Scientist: The target is large ribosomal subunit protein uL23 from Thermoprotei, possibly one domain of it: MSSPIRRFVLTEKALMLAERENKITLIVDRSATKKTIKDEVERLYGVKVSYVNTMITPRGEKKAVVKLAPEHNAFDLLSRLGLL

The starting antibody Fv, its heavy (HC) and light (LC) chains each numbered sequentially, is: VH: QVQLVQSGAEVKKPGASVKVSCKASGYTFSKNVVHWVRQAPGQGLEWMGYIISFISLLKYNEKFKGKATMTSDTSASTAYMELSSLRSDDTAVYYCARRDLDTVNLPDYWGQGTTVTVSS VL: DIVMTQSPSTLSASVGDRVTITCKASQSVSGYLAWYQQKPGKAPKLLISDASILASGVPSRFSGSGSGTEFTLTISSLQPDDFATYFCQQRYSSPRTFGQGTKLEIK

Predicted starting complex, target first:
């Protein structure tokens, strides 16, 4: 009953990934799997996800880099959500 | 509190250029997105693009690539838009609108508009 | 580009009337549509975001509805301050595009 998504990352690197590679960057629950992140992004934002990469940051947070399917645009998504 | 003040009206001849400024005052911000929108006389609104001020990342409406150049000076809280090779159909009011990336619940703030008139 | 078409282009109404303005998109914009009010010589003012969410300070007589390709702005009881031009804007895809506007005039 909980969303694994905590927040969007809007650093320079994250925004460049969105422009150049059609990827959004998220902070997620440490326990989240690539599958649960993909499913939740697709459900919440109405997009298709190609793949998810995850990593643990030096601060101990789980970061997910989510590649959107080519029919979706990462900057359009950020704009729709009021992040831009 | 937040105010956006744009530079004053400009009258230009065809072929000239103009640089419109948009300065934020009344708050301190670290990151923002500045949108530019134009409105030709008696007509609707056209979105021209945005600049993300702290990294100079840009998105232009393709219609305005080559016509408009957006820049920012983060230390002065000022965004600029330069229009080149002006033609009479560039006559319009040009608006800036700012969004603070750190505060997602604030509405976009609009400048008062800058009238650019291009006539021979 | 997603074309936004408003109807009517001009609407004459009296204080107290209920008015409805329609905005149609050339393709689905889901729920990512905003409504703006613009008075002569002024910048546009945001009224509604996400098709139906009133912006801060906007009177409750304004409401929005719709999804996909068809959206409406309704003013339940027109006030003198409401005579203006109204624009819809889709925020679903770049470039963001506006409708051509609806001028609401006093009858």
């Amino acid at each position: 009953m909980s969303s694994p998504i905590r927040r969007f990352v809007l650093t320079e690197k994250a925004l460049m990934l969105a422009e150049r590679e059609n990827k959004i960057t998220l902070i997620v629950d440490r326990s989240a799997t690539k599958k649960t992140i993909k499913d939740e992004v697709e459900r919440l934002y109405g997009v298709k996800v190609s793949y998810v990469n995850t990593m643990i940051t030096p601060r101990g947070e789980k970061k997910a880099v989510v590649k959107l399917a080519p029919e979706h645009n990462a900057f359009d998504l950020l704009s729709r959500l009021g992040l831009l | 509190q937040v105010q956006l003040v744009q530079s004053g009206a400009e009258v230009k001849k065809p072929g000239a250029s103009v640089k419109v400024s948009c300065k934020a005052s009344g708050y301190t911000f670290s990151k923002n997105v500045v949108h530019w929108v134009r409105q030709a006389p008696g007509q609707g609104l056209e979105w021209m693009g945005y600049i993300i001020s702290f990294i100079s990342l840009l998105k232009y409406n393709e219609k305005f690539k080559g016509k408009a150049t957006m820049t920012s000076d983060t230390s002065a809280s000022t965004a600029y838009m330069e229009l080149s090779s002006l033609r009479s159909d560039d006559t319009a009011v040009y608006y800036c609108a700012r969004r603070d990336l750190d505060t997602v619940n604030l509405p976009d703030y609009w400048g008062q508009g800058t009238t650019v008139t291009v006539s021979s | 580009d997603i074309v936004m078409t408003q109807s009517p282009s001009t609407l004459s109404a009296s204080v107290g009337d209920r008015v409805t303005i329609t905005c149609k998109a050339s393709q689905s914009v889901s729920g990512y549509l905003a409504w703006y009010q613009q008075k002569p010589g002024k910048a546009p003012k945001l009224l509604i975001s996400d098709a139906s969410i009133l912006a801060s300070g906007v009177p409750s007589r304004f409401s929005g509805s719709g999804s996909g390709t068809e959206f409406t702005l309704t003013i339940s009881s027109l006030q003198p301050d409401d005579f203006a031009t109204y624009f819809c804007q889709q925020r679903y895809s770049s470039p963001r595009t506006f409708g051509q506007g609806t001028k609401l005039e006093i009858k």

Colleague: All structures and binding effects here are predicted from computer models rather than measured.

Scientist: LC Tyr92, in CDR-L3, rests against target Arg80 and hydrogen-bonds to it through its own backbone. What does Y92W do to binding?

Colleague: Nothing notable; predicted binding holds steady, so tyrosine stays. Tryptophan keeps both interactions, though HC Leu101 leaves target Leu84. Either ring probably serves, and the bond needs only backbone.

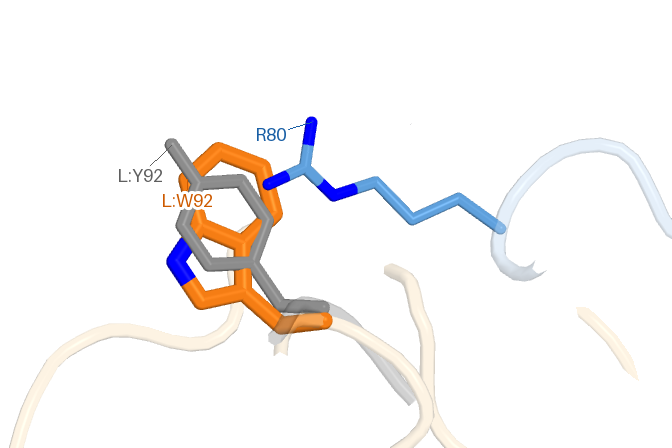
LC Y92W beside target Arg80, with the old side chain gray, the new one orange and the target blue. These views use one predicted model apiece and draw its polar contacts as dashes; only those that persist from model to model count as bonds in the text.

Scientist: LC Tyr32, in CDR-L1, also lies against target Arg80. Is Y32W enhancing, neutral or detrimental?

Colleague: Strongly detrimental in the prediction. No reliable pose emerges, so I can only suggest that the larger ring fits poorly.

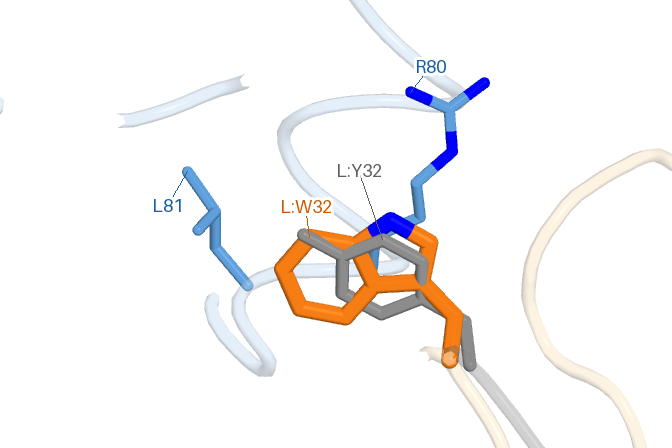
LC Y32W with target Arg80 and Leu81.

Scientist: HC Lys31, in CDR-H1, has no consistent target contact. Does K31R make the association less stable?

Colleague: No, it is predicted to become more stable, making this the best design so far. Arginine hydrogen-bonds to the backbone of target Leu10, probably helped by its longer reach. Elsewhere, some contacts form and others lapse.

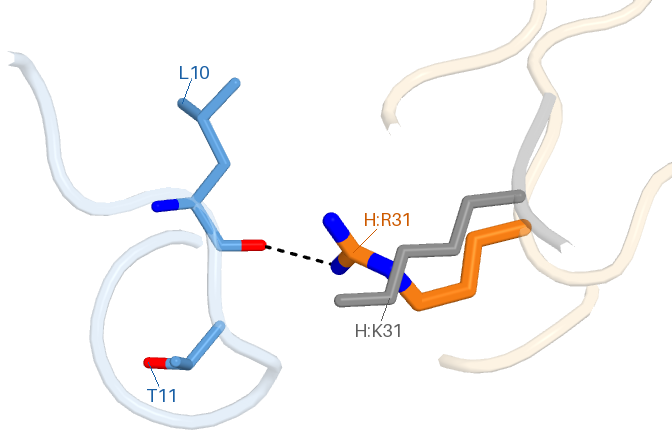
HC K31R with target Leu10 and Thr11.

Scientist: In that design, LC Arg91 in CDR-L3 only grazes target Ser79 and Arg80. Which way, if any, would R91H move binding?

Colleague: Predicted binding stays put, so arginine remains. Histidine hydrogen-bonds to the backbone of target Arg80, perhaps making up for whatever arginine supplies.

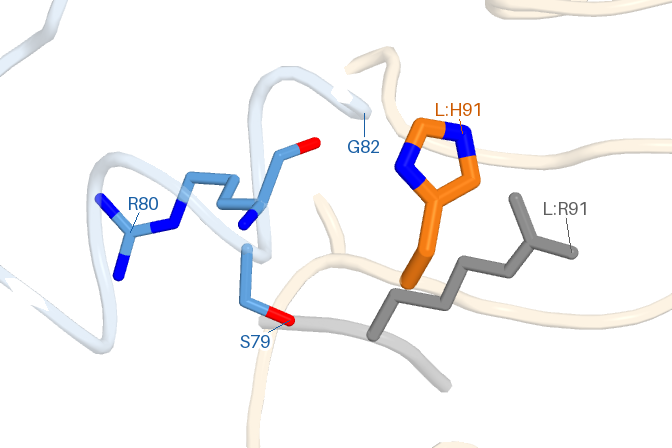
LC R91H with target Ser79, Arg80 and Gly82.

Scientist: HC Arg99, in CDR-H3, hydrogen-bonds to the target's Gly82 backbone and touches its Leu83 and Leu84. Is R99L a gain, a loss or neutral?

Colleague: Neutral as modelled, and not kept. The bond goes, along with some packing elsewhere, but the new side chain still touches both target leucines. Nonpolar contact may be what counts here.

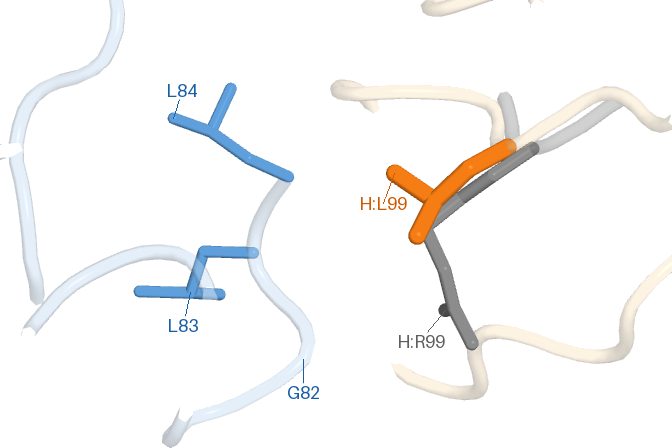
HC R99L with target Gly82, Leu83 and Leu84.

Scientist: LC Arg96, in CDR-L3, hydrogen-bonds to the target's Ser79 side chain and its Ser79 and Leu84 backbones. Is complex formation favoured or disfavoured by R96Y?

Colleague: Disfavoured, the model says. Tyrosine instead touches and hydrogen-bonds to target Asp76. One hydroxyl apparently cannot replace arginine's spread of hydrogen-bond donors.

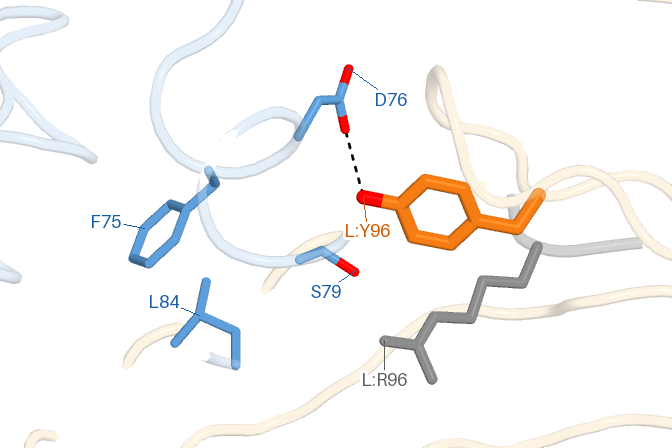
LC R96Y with target Phe75, Asp76, Ser79 and Leu84.

Scientist: Back to LC Arg91, still just brushing target Ser79 and Arg80. What does R91Q do to binding?

Colleague: It greatly weakens predicted binding. Glutamine only skims target Arg80. HC Ile55 leaves target Met16 while other contacts appear, none of which explains so large a drop.

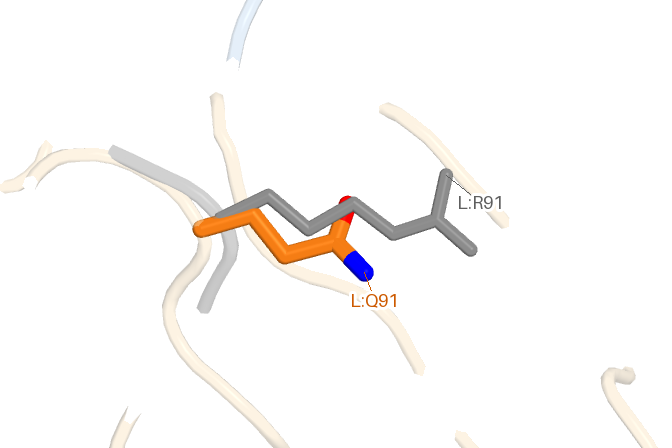
LC R91Q, with no target residue near enough to draw.

Scientist: HC Asp100, in CDR-H3, makes no lasting target contact. How would you classify D100N?

Colleague: Neutral for predicted affinity, so aspartate stays. Asparagine doesn't engage the target either, suggesting this charge matters little.

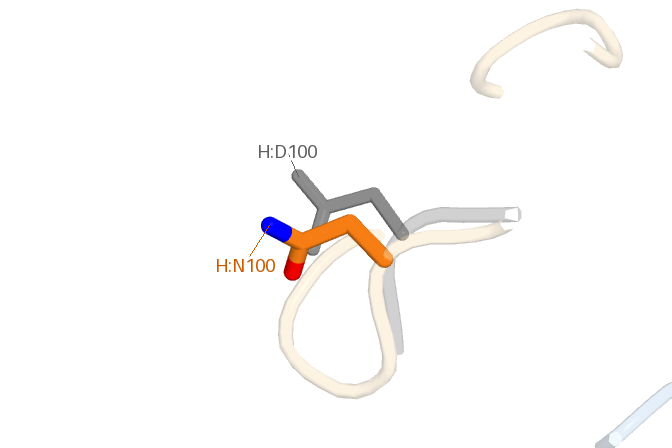
HC D100N, with no target residue in drawing range.

Scientist: LC Tyr32 now lies against target Arg80 and Leu81. Does Y32A make the association less stable?

Colleague: Yes, the modelled association is less stable. Alanine keeps target Arg80 but loses Leu81, and LC Tyr92 loses its backbone bond to target Arg80. The ring probably helps seat this stretch of the target.

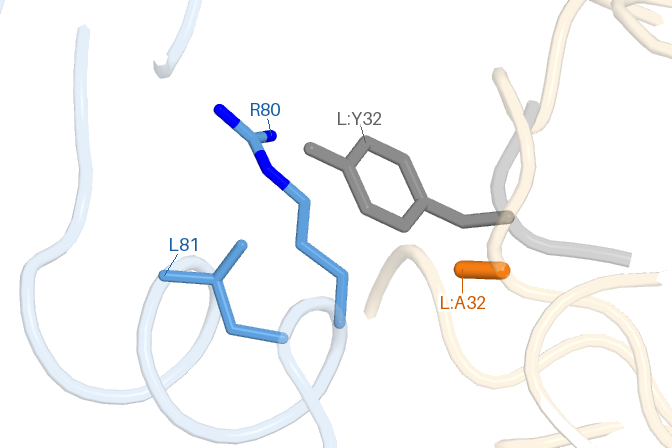
LC Y32A with target Arg80 and Leu81.

Scientist: HC Leu106, in CDR-H3, has no regular partner on the target. In what direction, if any, would L106T move binding?

Colleague: Upward in the prediction, so it joins HC K31R in the best design so far. Threonine has no steady partner either, but HC Ile52 and Leu57 gain target Leu15, and HC Arg99 settles against target Gly82, while HC Ile55 leaves target Met16. The smaller, polar residue may act by repositioning the loop.

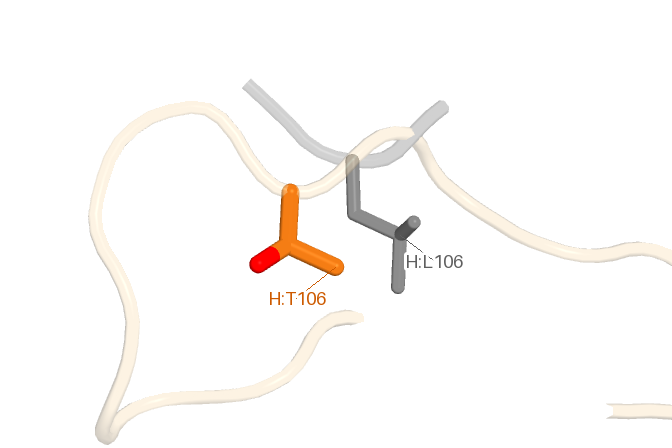
HC L106T, with no target residue close enough to show.

Scientist: In this design, LC Arg91 hydrogen-bonds to the target's Arg80 backbone and presses against its Arg80 and Gly82. Is R91H now a gain, a loss or neutral?

Colleague: A large predicted loss, with no dependable pose to inspect. The swap was neutral earlier, but arginine is now more engaged, so there is probably more to lose.

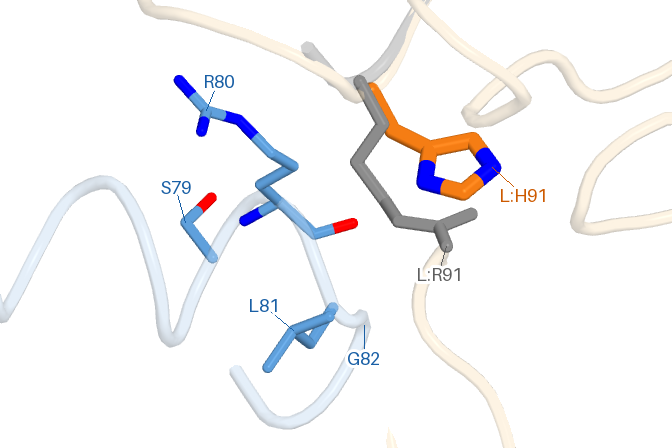
LC R91H laid onto the earlier design's pose, with target Ser79, Arg80, Leu81 and Gly82.

Scientist: HC Tyr50, in CDR-H2, touches target Phe75. Does Y50F favour or disfavour complex formation?

Colleague: Formation is strongly disfavoured in the model. Phenylalanine touches target Phe75 and Leu84, but the pose moves and LC Arg91 loses its hold on target Arg80 and Gly82. The hydroxyl may help set the binding orientation.

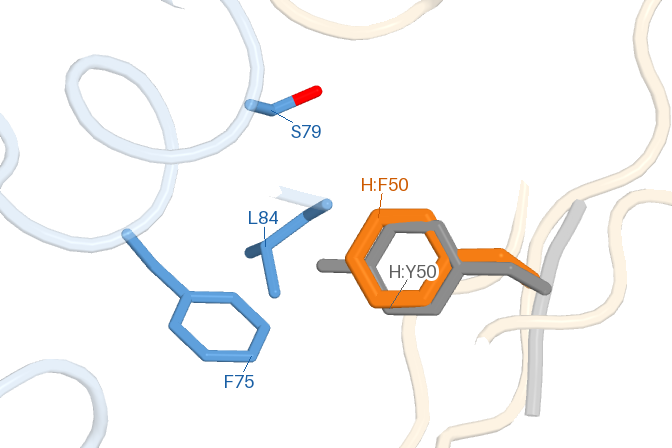
HC Y50F with target Phe75, Ser79 and Leu84.

Scientist: LC Tyr32 still meets target Arg80 and Leu81. What does Y32E do to binding?

Colleague: It sharply weakens computed binding. Glutamate touches target Arg80 without forming a salt bridge and loses target Leu81. HC His35 loses a bond to the target's Leu84 backbone, and CDR-H2 contacts rearrange. Together with alanine and tryptophan, this suggests a need for a ring of tyrosine's size.

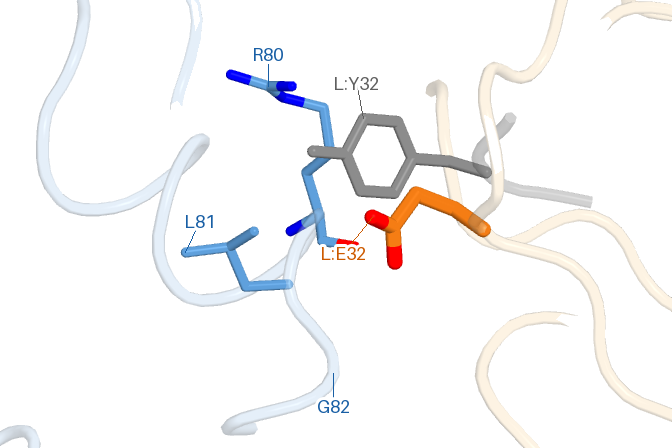
LC Y32E with target Arg80, Leu81 and Gly82.

Scientist: LC Arg91 retains its hold on target Arg80 and Gly82. Is R91K enhancing, neutral or detrimental?

Colleague: Highly detrimental to predicted affinity. Lysine merely brushes target Ser79 and Arg80, without the backbone bond. Positive charge alone seems insufficient; arginine's flat, branched tip probably matters.

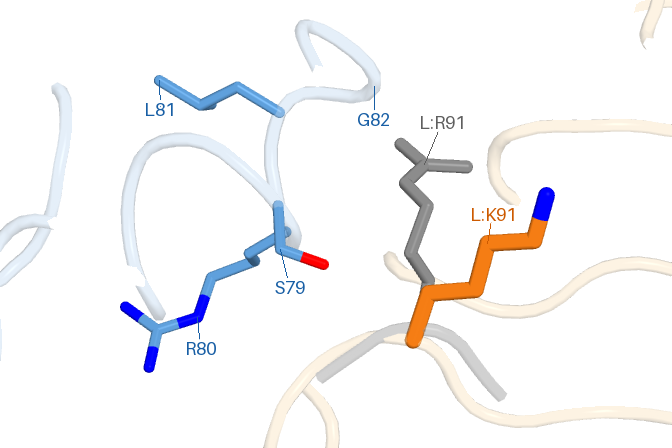
LC R91K with target Ser79, Arg80, Leu81 and Gly82.

Scientist: HC Leu58, in CDR-H2, has no persistent target contact. Does L58A make the association less stable?

Colleague: No, it is predicted to become more stable, and this is now the best design so far. Alanine doesn't engage the target, but neighbouring HC Lys59 gains a salt bridge with target Glu19. HC Tyr50 reaches target Leu84 and HC Phe54 reaches target Leu15, while HC Leu57 and Arg99 shed some contacts. Less bulk may let the loop settle differently.

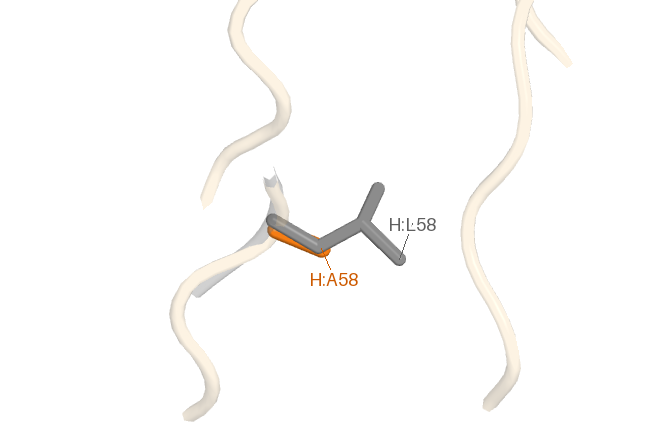
HC L58A, with no target residue near enough to appear.

Scientist: With that swap included, LC Arg91 still bonds to the target's Arg80 backbone and touches its Arg80 and Gly82. Which way, if any, would R91H move binding here?

Colleague: Steeply downward, as modelled. Histidine scarcely reaches target Arg80, and several HC contacts rearrange. Losing arginine's bond and packing is the likely cause.

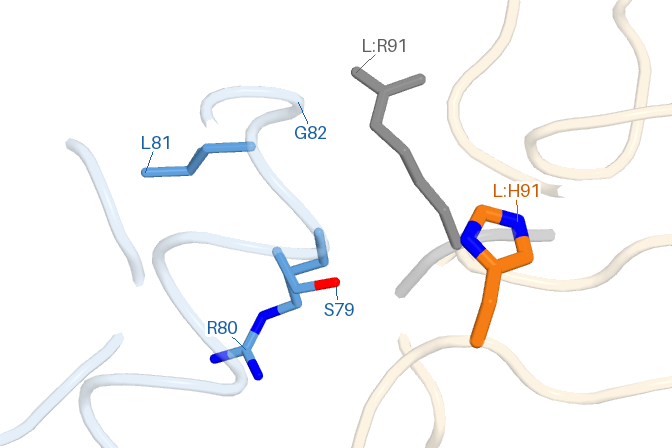
LC R91H with target Ser79, Arg80, Leu81 and Gly82.

Scientist: LC Gly31, in CDR-L1, makes no sustained target contact. Would you label G31K gain, loss or neutral?

Colleague: Neutral by prediction, so glycine stays. Lysine finds no steady partner, which probably explains why its bulk and charge make little difference.

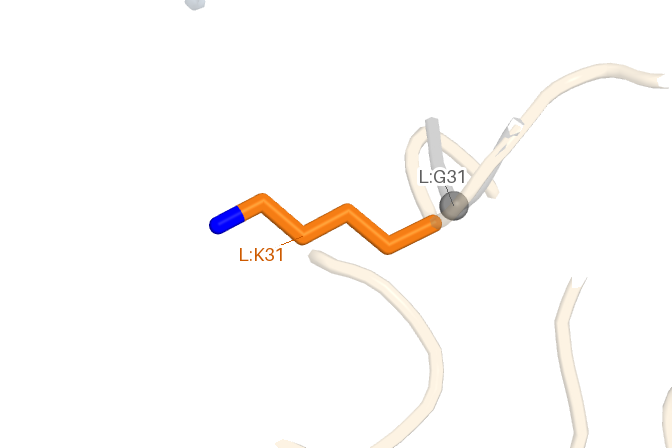
LC G31K, with no target residue close enough to draw.

Scientist: HC Ile55, in CDR-H2, sits against target Glu12 and Leu15. Is complex formation favoured or disfavoured by I55R?

Colleague: Heavily disfavoured in the prediction. Arginine still touches the target's Glu12 and forms a salt bridge with its Glu19, but loses its Leu15 and approaches its positively charged Arg20. Lost hydrophobic contact and repulsion probably outweigh the bridge.

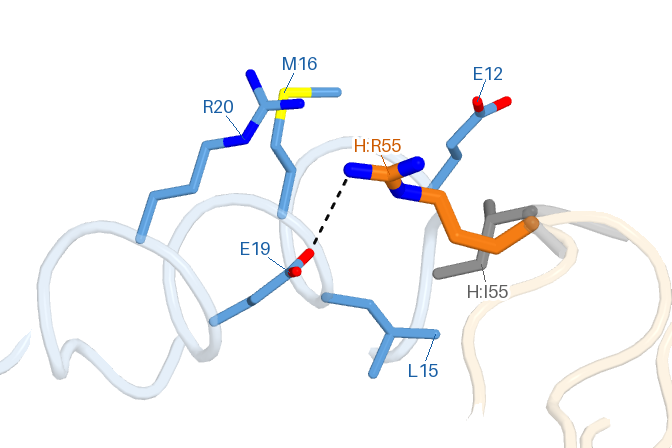
HC I55R with target Glu12, Leu15, Met16, Glu19 and Arg20.

Scientist: Which design is best overall?

Colleague: HC K31R+L58A+L106T, with the LC unchanged. It is predicted to bind far better than the start, with a confidently modelled interface: VH: QVQLVQSGAEVKKPGASVKVSCKASGYTFSRNVVHWVRQAPGQGLEWMGYIISFISLAKYNEKFKGKATMTSDTSASTAYMELSSLRSDDTAVYYCARRDLDTVNTPDYWGQGTTVTVSS VL: DIVMTQSPSTLSASVGDRVTITCKASQSVSGYLAWYQQKPGKAPKLLISDASILASGVPSRFSGSGSGTEFTLTISSLQPDDFATYFCQQRYSSPRTFGQGTKLEIK

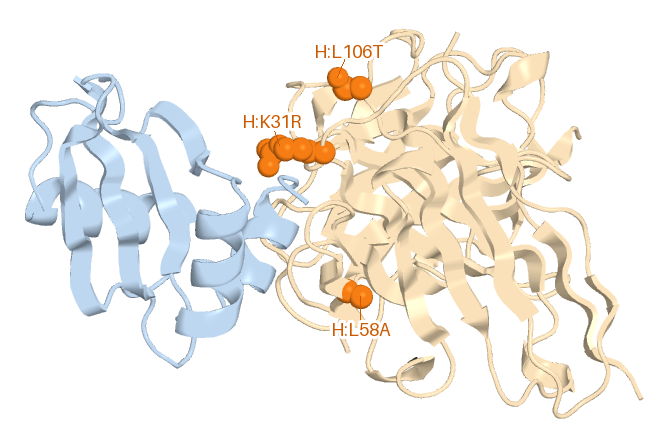
The final complex, with the target pale blue, the binder pale orange and the changed side chains as orange spheres.

Scientist: So what does this target want from a binder?

Colleague: Along the target's C-terminal stretch, the predictions favour arginines at LC 91 and 96 donating hydrogen bonds to its backbone. They favour tyrosine at LC 32 against target Arg80 and Leu81, and tyrosine or tryptophan at LC 92. HC Val33, Tyr50 and Arg99 cover target Leu84, with leucine tolerated at HC 99.

Around target Leu15 and Phe75, they favour hydrophobic HC Ile52, Phe54, Ile55 and Leu57. HC Lys59 pairs with target Glu19, and HC Arg31 reaches the target's Leu10 backbone. Alanine at HC 58 and threonine at HC 106 appear to help indirectly.

The predictions argue against replacing LC Tyr32, Arg91 or Arg96, removing the HC Tyr50 hydroxyl, or trading hydrophobic contact for a salt bridge at HC 55. They also warn against assuming that a neutral swap stays neutral once the design around it changes.